Engineer: What is the target, and where is the site?

Analyst: It is a tRNA adenosine deaminase-associated protein from Streptosporangiales, possibly a single domain of it. The site includes an acidic stretch, E54, D55 and E56, and nearby D75. It also takes in helical R77, A78, L80, G81 and R126, and loop residues such as V98, D101 and L128.

Engineer: The target sequence is MPYFSVAFARSDAGWIGTETDLTEVAGLDDITDIMRETAVETAGDTVLLLVEEEDEWFAVVRLDDGEDPRVFLSDPRAALGSDLARMLHEQIGDVDEVPTDDPVGDAGLLSDLGTAPDKLTELGERTLPGDALSAIAERAGFAEEYDRLR

The starting minibinder, 87 residues long, is SERRKYLEKKAKEIKEWLKEKGIDDGLLFYYLDKVMRVASSEIRFSPRGQEIIKRRAKRLKEEAEKVIKDPEIRRKVIEAVEKEIAN

The predicted pose of the binder on its target:
Amino acid sequence: MPYFSVAFARSDAGWIGTETDLTEVAGLDDITDIMRETAVETAGDTVLLLVEEEDEWFAVVRLDDGEDPRVFLSDPRAALGSDLARMLHEQIGDVDEVPTDDPVGDAGLLSDLGTAPDKLTELGERTLPGDALSAIAERAGFAEEYDRLR
Amino acid sequence: SERRKYLEKKAKEIKEWLKEKGIDDGLLFYYLDKVMRVASSEIRFSPRGQEIIKRRAKRLKEEAEKVIKDPEIRRKVIEAVEKEIAN
């Protein structure tokens, strides 16, 4: 499987992480269904999905109870070669006629979890995707759980 | 850095040459940029960096085989990239 993907749900007891299987998803609804299952199983109110493909790109999807998903994608051109990246890019809704390599989506989705918008943008622009996800996990406080699943 | 600017310029030159030959493929250009980006980085000297370069070069070659029908044009593009990533 070319993707590395994990879901982390925040509960009263802390962050609980699990590996996710995105190989058969057909759209964002399938992705959010997986994230909701994680929230139910953990009694969590916030779920983060962390995805990267062989250090080429990464994405973060955030689902808070009762809210629409928020998405950050490190490189929108990944949609040219990845169905998953394309689904995420389409959800963001920033359909430019001239493609760029700047990150897209909600750069603020980790603001309350240790990664400010300018830092997340910097991670998307300058950091290898695997290292970016590790930095996100460390700043949010679940580095040990994240390292166990890698 | 001077190496990053150099490789960005080389990638642009290769893309313009391909467009002149009628080849304007977004995915091919995406992989070209990605291999040049990691080849311009200090990480290129590490085993991890070399693995990333090799994987990205393989993806570039695979896309070139799909979208560049002329074997001579395909060979020239691959050789140009391999020259630059070999340092």
């Amino acid at each position: 499987m070319p993707y590395f993907s994990v879901a982390f749900a925040r509960s009263d007891a802390g962050w609980i992480g699990t590996e996710t299987d995105l190989t058969e998803v057909a759209g964002l609804d399938d992705i959010t269904d997986i994230m909701r299952e994680t929230a139910v199983e953990t009694a969590g109110d916030t779920v983060l999905l962390l995805v990267e493909e062989e250090d080429e790109w990464f994405a973060v999807v955030r689902l808070d109870d009762g809210e629409d998903p928020r998405v950050f994608l490190s490189d929108p051109r990944a949609a040219l070669g990845s169905d998953l990246a394309r689904m995420l890019h389409e959800q963001i809704g920033d359909v430019d006629e001239v493609p760029t390599d700047d990150p897209v989506g909600d750069a603020g989705l980790l603001s309350d979890l240790g990664t400010a918008p300018d830092k997340l943008t910097e991670l998307g622009e300058r950091t290898l995707p695997g290292d970016a996800l590790s930095a996100i996990a460390e700043r949010a406080g679940f580095a040990e759980e994240y390292d166990r699943l890698r | 850095s001077e190496r990053r600017k150099y490789l960005e310029k080389k990638a642009k030159e290769i893309k313009e040459w391909l467009k002149e030959k009628g080849i304007d493929d977004g995915l091919l250009f995406y992989y070209l940029d990605k291999v040049m980006r990691v080849a311009s980085s200090e990480i290129r000297f590490s085993p991890r960096g070399q693995e990333i370069i090799k994987r990205r070069a393989k993806r570039l070659k695979e896309e070139a085989e799909k979208v560049i029908k002329d074997p001579e044009i395909r060979r020239k593009v691959i050789e140009a990239v391999e020259k630059e990533i070999a340092n």

How should I read your answers?

Analyst: The structures are modeled, not measured, so every binding effect is a prediction. Each variant is built on the baseline, the best binder so far, and compared with it.

Engineer: In binder helix 2, L27 rests on target L80, Y30 on target R77 and A78, and R37 hydrogen-bonds to the target's E125 backbone. Does L27E/Y30R/R37Y improve or spoil binding?

Analyst: It tends to spoil predicted binding, and no reliable pose emerges. Burying charge against L80, or bringing arginine beside R77, may be costly.

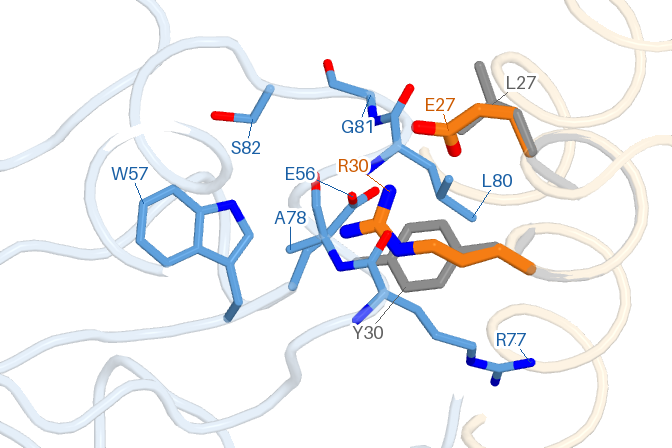
Y30R and L27E overlaid on the earlier pose near target R77, A78 and L80, with old side chains gray, new ones orange and target residues blue. Here and below, any dashes link polar atoms that lie close in one sampled model; a bond that most other predictions lack is treated as absent in the text.

Engineer: Binder L27 contacts target L80. In helix 3, I52 contacts target D55 and L128, and R55 pairs with target E54. Is binding better with L27F/I52P/R55I?

Analyst: No, it is predicted to be worse, with uncertain placement. Proline may distort the helix, and isoleucine cannot form a salt bridge.

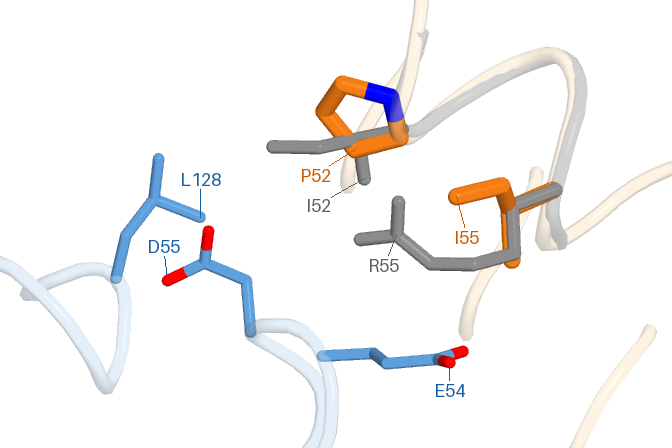
R55I and I52P overlaid on the earlier pose near target E54, D55 and L128.

Engineer: Binder G26 grazes target L80, Y31 has no consistent partner, and R59 bridges target E54 and E56. What happens with G26V/Y31H/R59Y?

Analyst: Predicted binding decreases, and the pose is unresolved. Losing a positive charge beside those glutamates could contribute.

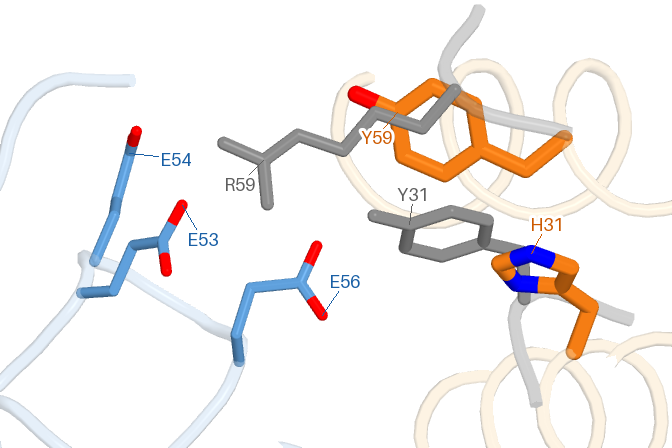
R59Y and Y31H near target E53, E54 and E56.

Engineer: Binder D33 forms a salt bridge with target R77, while L27 meets target L80 and R59 the glutamates. Is L27T/D33F/R59K a stronger binder?

Analyst: No, it is predicted to be weaker, with no dependable pose. Lysine keeps the charge, so I suspect the lost aspartate or leucine.

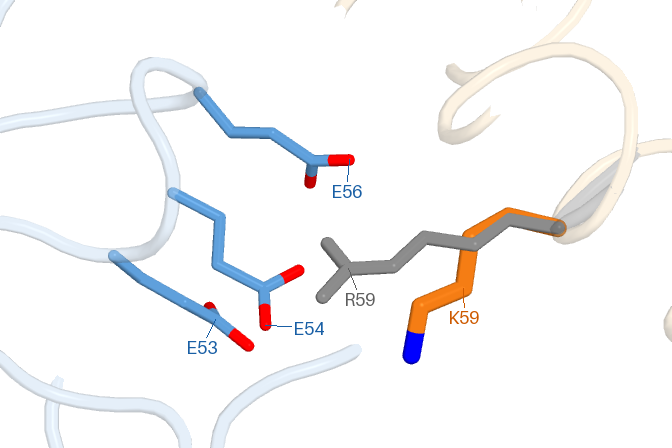
R59K overlaid on the earlier pose near target E53, E54 and E56.

Engineer: Binder R37 and R56 hydrogen-bond to the target backbone at E125 and D55, respectively. What happens in the R37Q/R56Y variant?

Analyst: Binding likely goes down, and the model cannot settle on a pose. Removing arginines may weaken attraction to this acidic target.

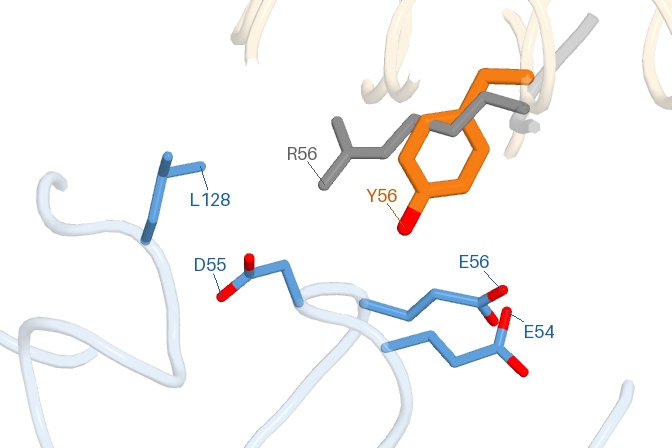
R56Y near target E54, D55 and E56.

Engineer: Binder S41, in a loop, has no regular partner, and R59 bridges target E54 and E56. Does S41Q/R59K help or hurt?

Analyst: It greatly improves predicted binding and becomes the baseline. Q41 brushes target R126 and L128, while K59 keeps the salt bridges and also packs against E56. Longer reach at 41 or a closer fit at 59 could explain it, though the contact changes are small for such a gain.

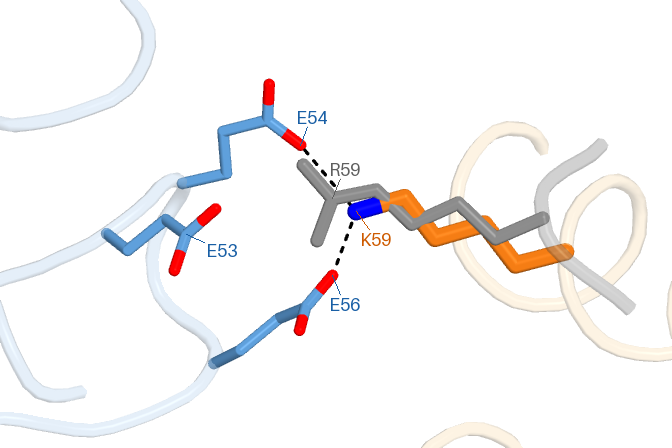
R59K near target E53, E54 and E56.

Engineer: Binder K34 pairs with target D75 and hydrogen-bonds to the E56 backbone. L27 covers target L80 and G81, and K59 engages the glutamates. Is binding better with L27F/K34E/K59N?

Analyst: No, far worse in the prediction, with no trustworthy pose. E34 would probably repel D75, and asparagine gives up the charge at 59.

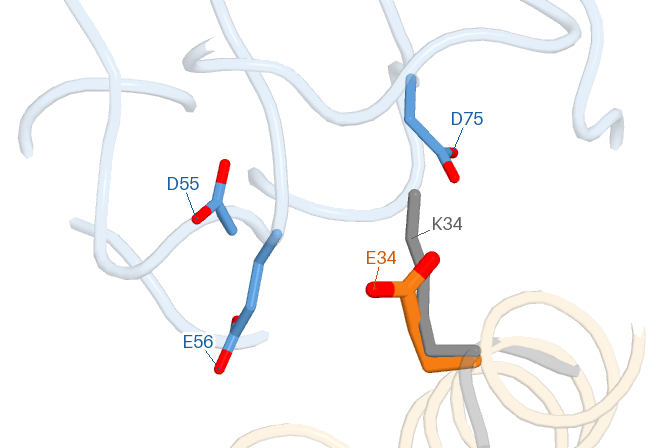
K34E overlaid on the earlier pose near target D55, E56 and D75.

Engineer: Binder Y30 lies on target D75, R77 and A78, R37 bonds to the target's E125 backbone, and R48 bridges target D55 and D131. What if I introduce Y30F/R37L/R48Y?

Analyst: Predicted binding increases greatly, making this the baseline. F30 adds packing on target E56, L37 settles on target L128, and Y48 hydrogen-bonds to D55. Elsewhere, binder E8 pairs with target R126 and K34 gains packing, while binder I43 and I52 lose theirs. Better nonpolar packing may outweigh the lost salt bridges, but no substitution earns sole credit.

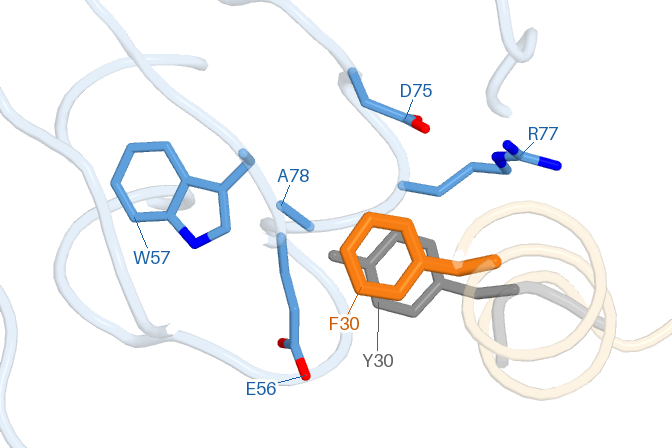
Y30F near target E56, D75, R77 and A78.

Engineer: Binder L27 sits on target L80, F30 spans target E56, D75, R77 and A78, and I43 skims target L128. Is L27S/F30Y/I43V stronger?

Analyst: No, it is predicted to be much weaker, without a clear pose. Serine offers L80 little nonpolar surface, and the restored hydroxyl at 30 may fit less well.

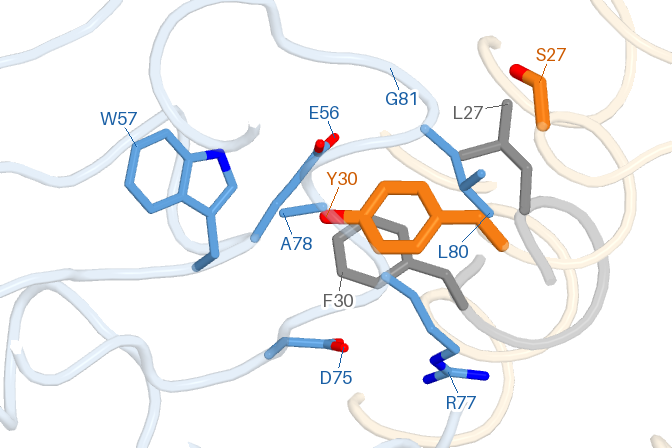
F30Y and L27S near target R77, A78 and L80.

Engineer: Binder K15, in helix 1, pairs with target D101 but lies near the positive R77. F29 grazes that arginine, and I52 now lacks a steady contact. What happens with K15W/F29L/I52P?

Analyst: Binding likely drops sharply, and placement is uncertain. The lost salt bridge may matter, and proline can disrupt a helix without touching the target.

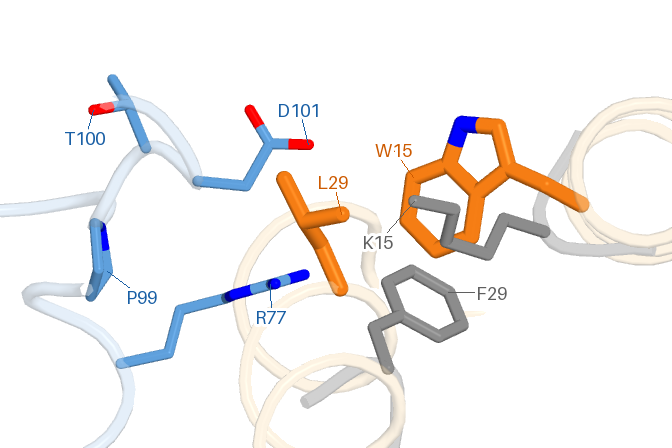
K15W and F29L overlaid on the earlier pose near target R77 and D101.

Engineer: Binder G26 lightly touches target R77 and L80, Q41 brushes target R126, and K59 pairs with target E56. Does G26P/Q41S/K59R improve or spoil binding?

Analyst: It spoils predicted binding badly. Yet P26 packs on R77 and L80, S41 grazes target L128, R59 bridges target E54 and E56, and binder R56 pairs with E56 too. These contacts don't explain the loss. Undoing S41Q/R59K may be responsible, or proline may strain the backbone.

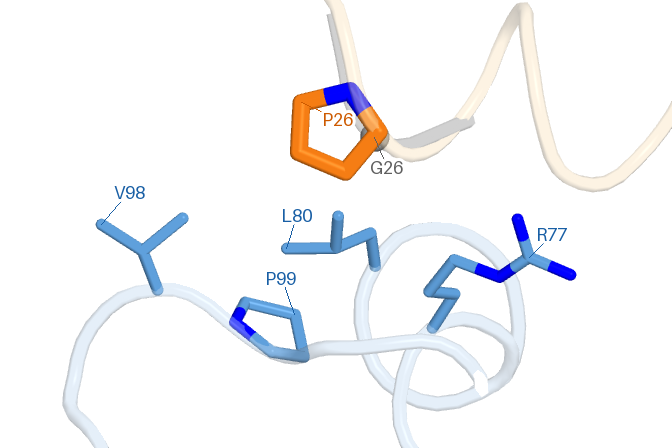
G26P near target R77, L80, V98 and P99.

Engineer: Binder R4 sits near the like-charged target R126, while D24 and S40 make no lasting contact. Is binding better with R4L/D24K/S40G?

Analyst: Yes, it is predicted to be better, and this becomes the baseline. L4 just touches R126, K24 packs on target V98, and G40 stays out of contact. Relieved repulsion and added packing are both plausible reasons.

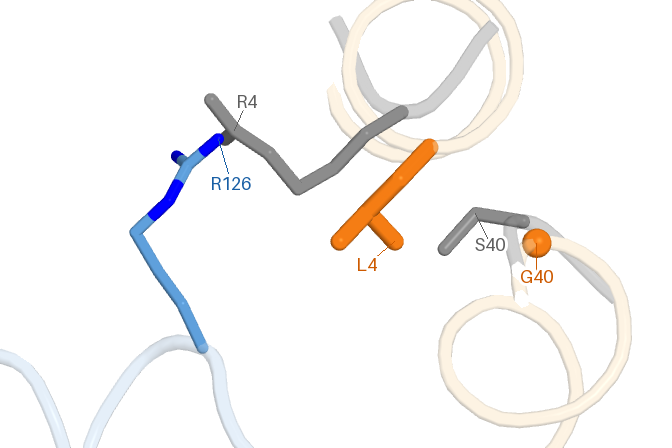
R4L and S40G, shown with target R126.

Engineer: Binder D25, in a loop, has no stable partner, and K59 pairs with target E56. What happens with D25E/K59E?

Analyst: Predicted binding decreases. E25 gains a salt bridge to target R77 and packs on target P99, but E59 faces E56 with the same charge. Binder R56 also trades its backbone bond at target D55 for a bridge to E56. The repulsion probably outweighs the gains.

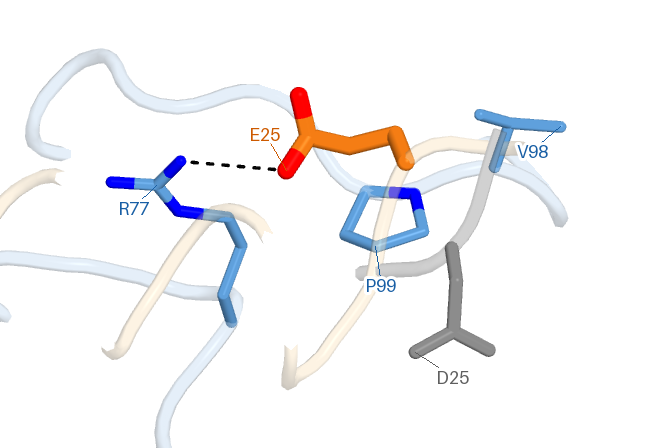
D25E near target R77, V98 and P99.

Engineer: Binder E8 pairs with target R126, K34 engages target E56 and D75, and Y48 hydrogen-bonds to target D55. Is E8I/K34P/Y48R stronger?

Analyst: No, the prediction is much weaker, with no convincing pose. The salt bridges from 8 and 34 become impossible, and proline probably disturbs helix 2.

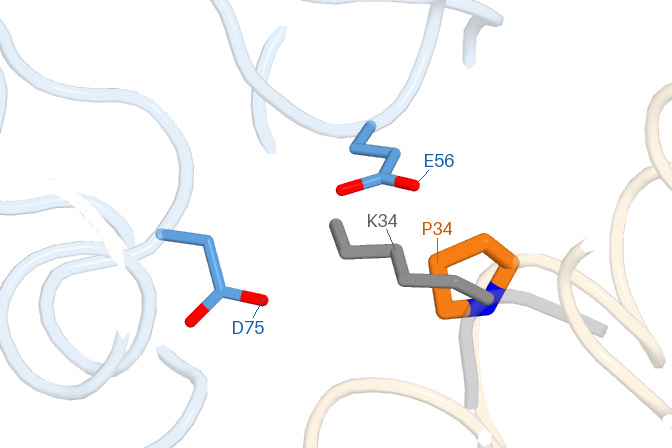
K34P near target E56 and D75.

Engineer: Binder K15 pairs with target D101, F29 skims target R77, and F30 packs on R77 and its neighbors. What happens in K15E/F29Y/F30K?

Analyst: Binding likely falls steeply, and the pose is undetermined. E15 could repel D101, while K30 would replace a packed ring with positive charge beside R77.

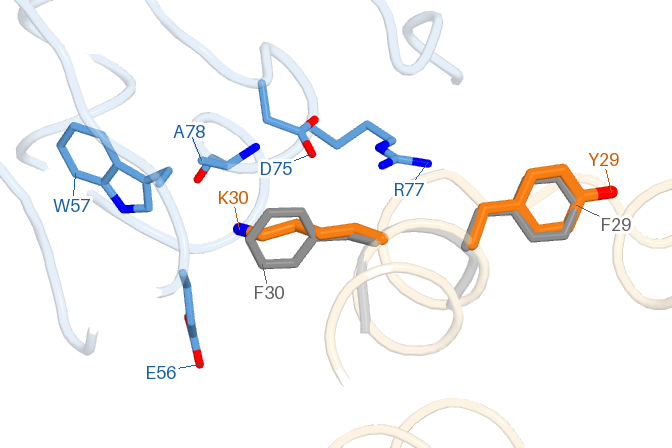
F30K and F29Y overlaid on the earlier pose near target D75, R77 and A78.

Engineer: Binder L27 covers target L80 and G81, V38 grazes target L128, and R55 pairs with target E54. Does L27N/V38F/R55G help or hurt?

Analyst: It hurts predicted binding severely, leaving no reliable pose. Asparagine is probably too polar for L80, and glycine removes a charge and may loosen helix 3.

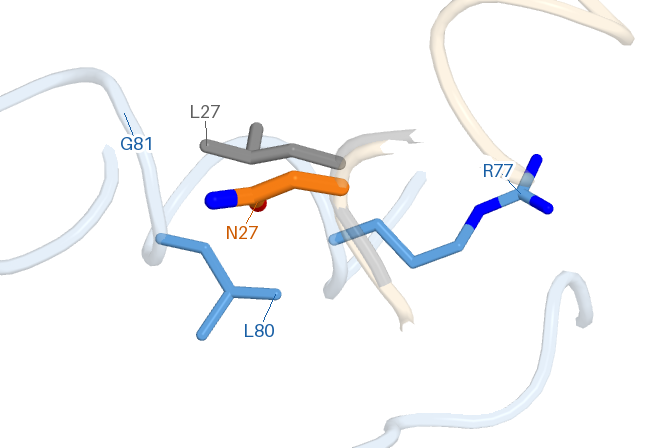
L27N overlaid on the earlier pose near target R77, L80 and G81.

Engineer: Binder F30 lies across target E56, D75, R77 and A78. Y31 brushes that glutamate, and K59 pairs with it. Is binding better with F30L/Y31A/K59L?

Analyst: No, it is expected to be far worse, with placement unresolved. Smaller side chains may leave gaps, and leucine cannot replace lysine's charge.

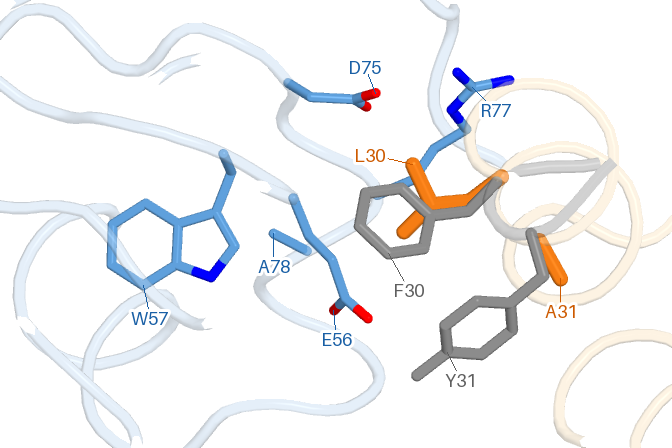
F30L and Y31A overlaid on the earlier pose near target E56, D75 and R77.

Engineer: Binder D25 has no consistent contact, and L27 rests on target L80 and G81. What if I introduce D25L/L27Y?

Analyst: Predicted binding decreases. Y27 keeps the same partners, and L25 reaches target V98. Binder Y31 now packs on and hydrogen-bonds to target E56, while K59 loses its bridge there. The bulkier ring may shift the interface unfavorably.

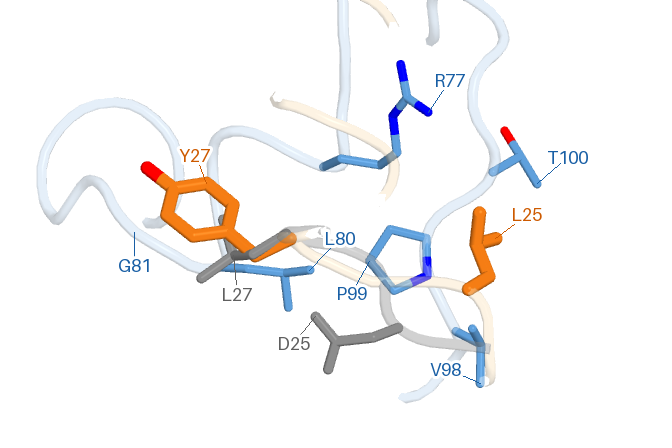
L27Y and D25L near target L80, G81 and V98.

Engineer: Binder K15 pairs with target D101, L27 packs on target L80 and G81, and F29 grazes target R77. Is K15Q/L27S/F29W stronger?

Analyst: No, it is predicted to be much weaker, with no credible pose. Losing both the salt bridge and the leucine packing is a likely cause.

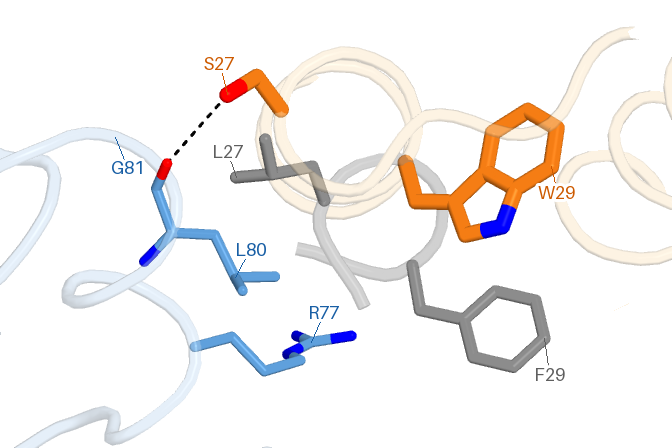
L27S and F29W near target R77, L80 and G81.

Engineer: Which design is best overall?

Analyst: The one combining S41Q/R59K, Y30F/R37L/R48Y and R4L/D24K/S40G. It is predicted to bind far better than the start, with a confidently modeled interface.

Its sequence is SERLKYLEKKAKEIKEWLKEKGIKDGLLFFYLDKVMLVAGQEIRFSPYGQEIIKRRAKKLKEEAEKVIKDPEIRRKVIEAVEKEIAN

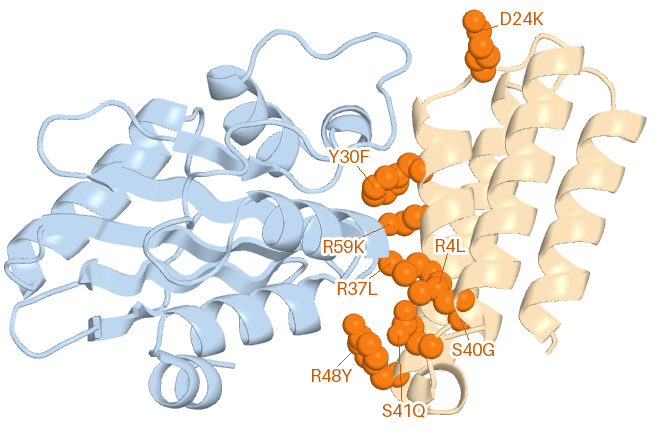
The final complex, with the target pale blue, the binder pale orange and side chains that differ from the start as orange spheres.

Engineer: What does this target want from a binder?

Analyst: The predictions favor nonpolar packing along binder helix 2: leucine at 27 on target L80 and G81, phenylalanine at 30 across target E56, D75, R77 and A78, and leucine at 37 on target R126 and L128. At the edges, binder Q41 packs on L128 and K24 on target V98.

Around that, they favor complementary polar groups. Binder K34 meets target D75, while binder R55, R56 and K59 face the target's E54 to E56 stretch, and binder Y48 hydrogen-bonds to its D55. Binder E8, K15 and D33 pair with target R126, D101 and R77, respectively.

Because substitutions come in groups, these individual preferences are inferences. The predictions argue against prolines in the binder's helices, small or polar residues at 27, losing the ring at 30, and acidic residues at 15, 34 or 59.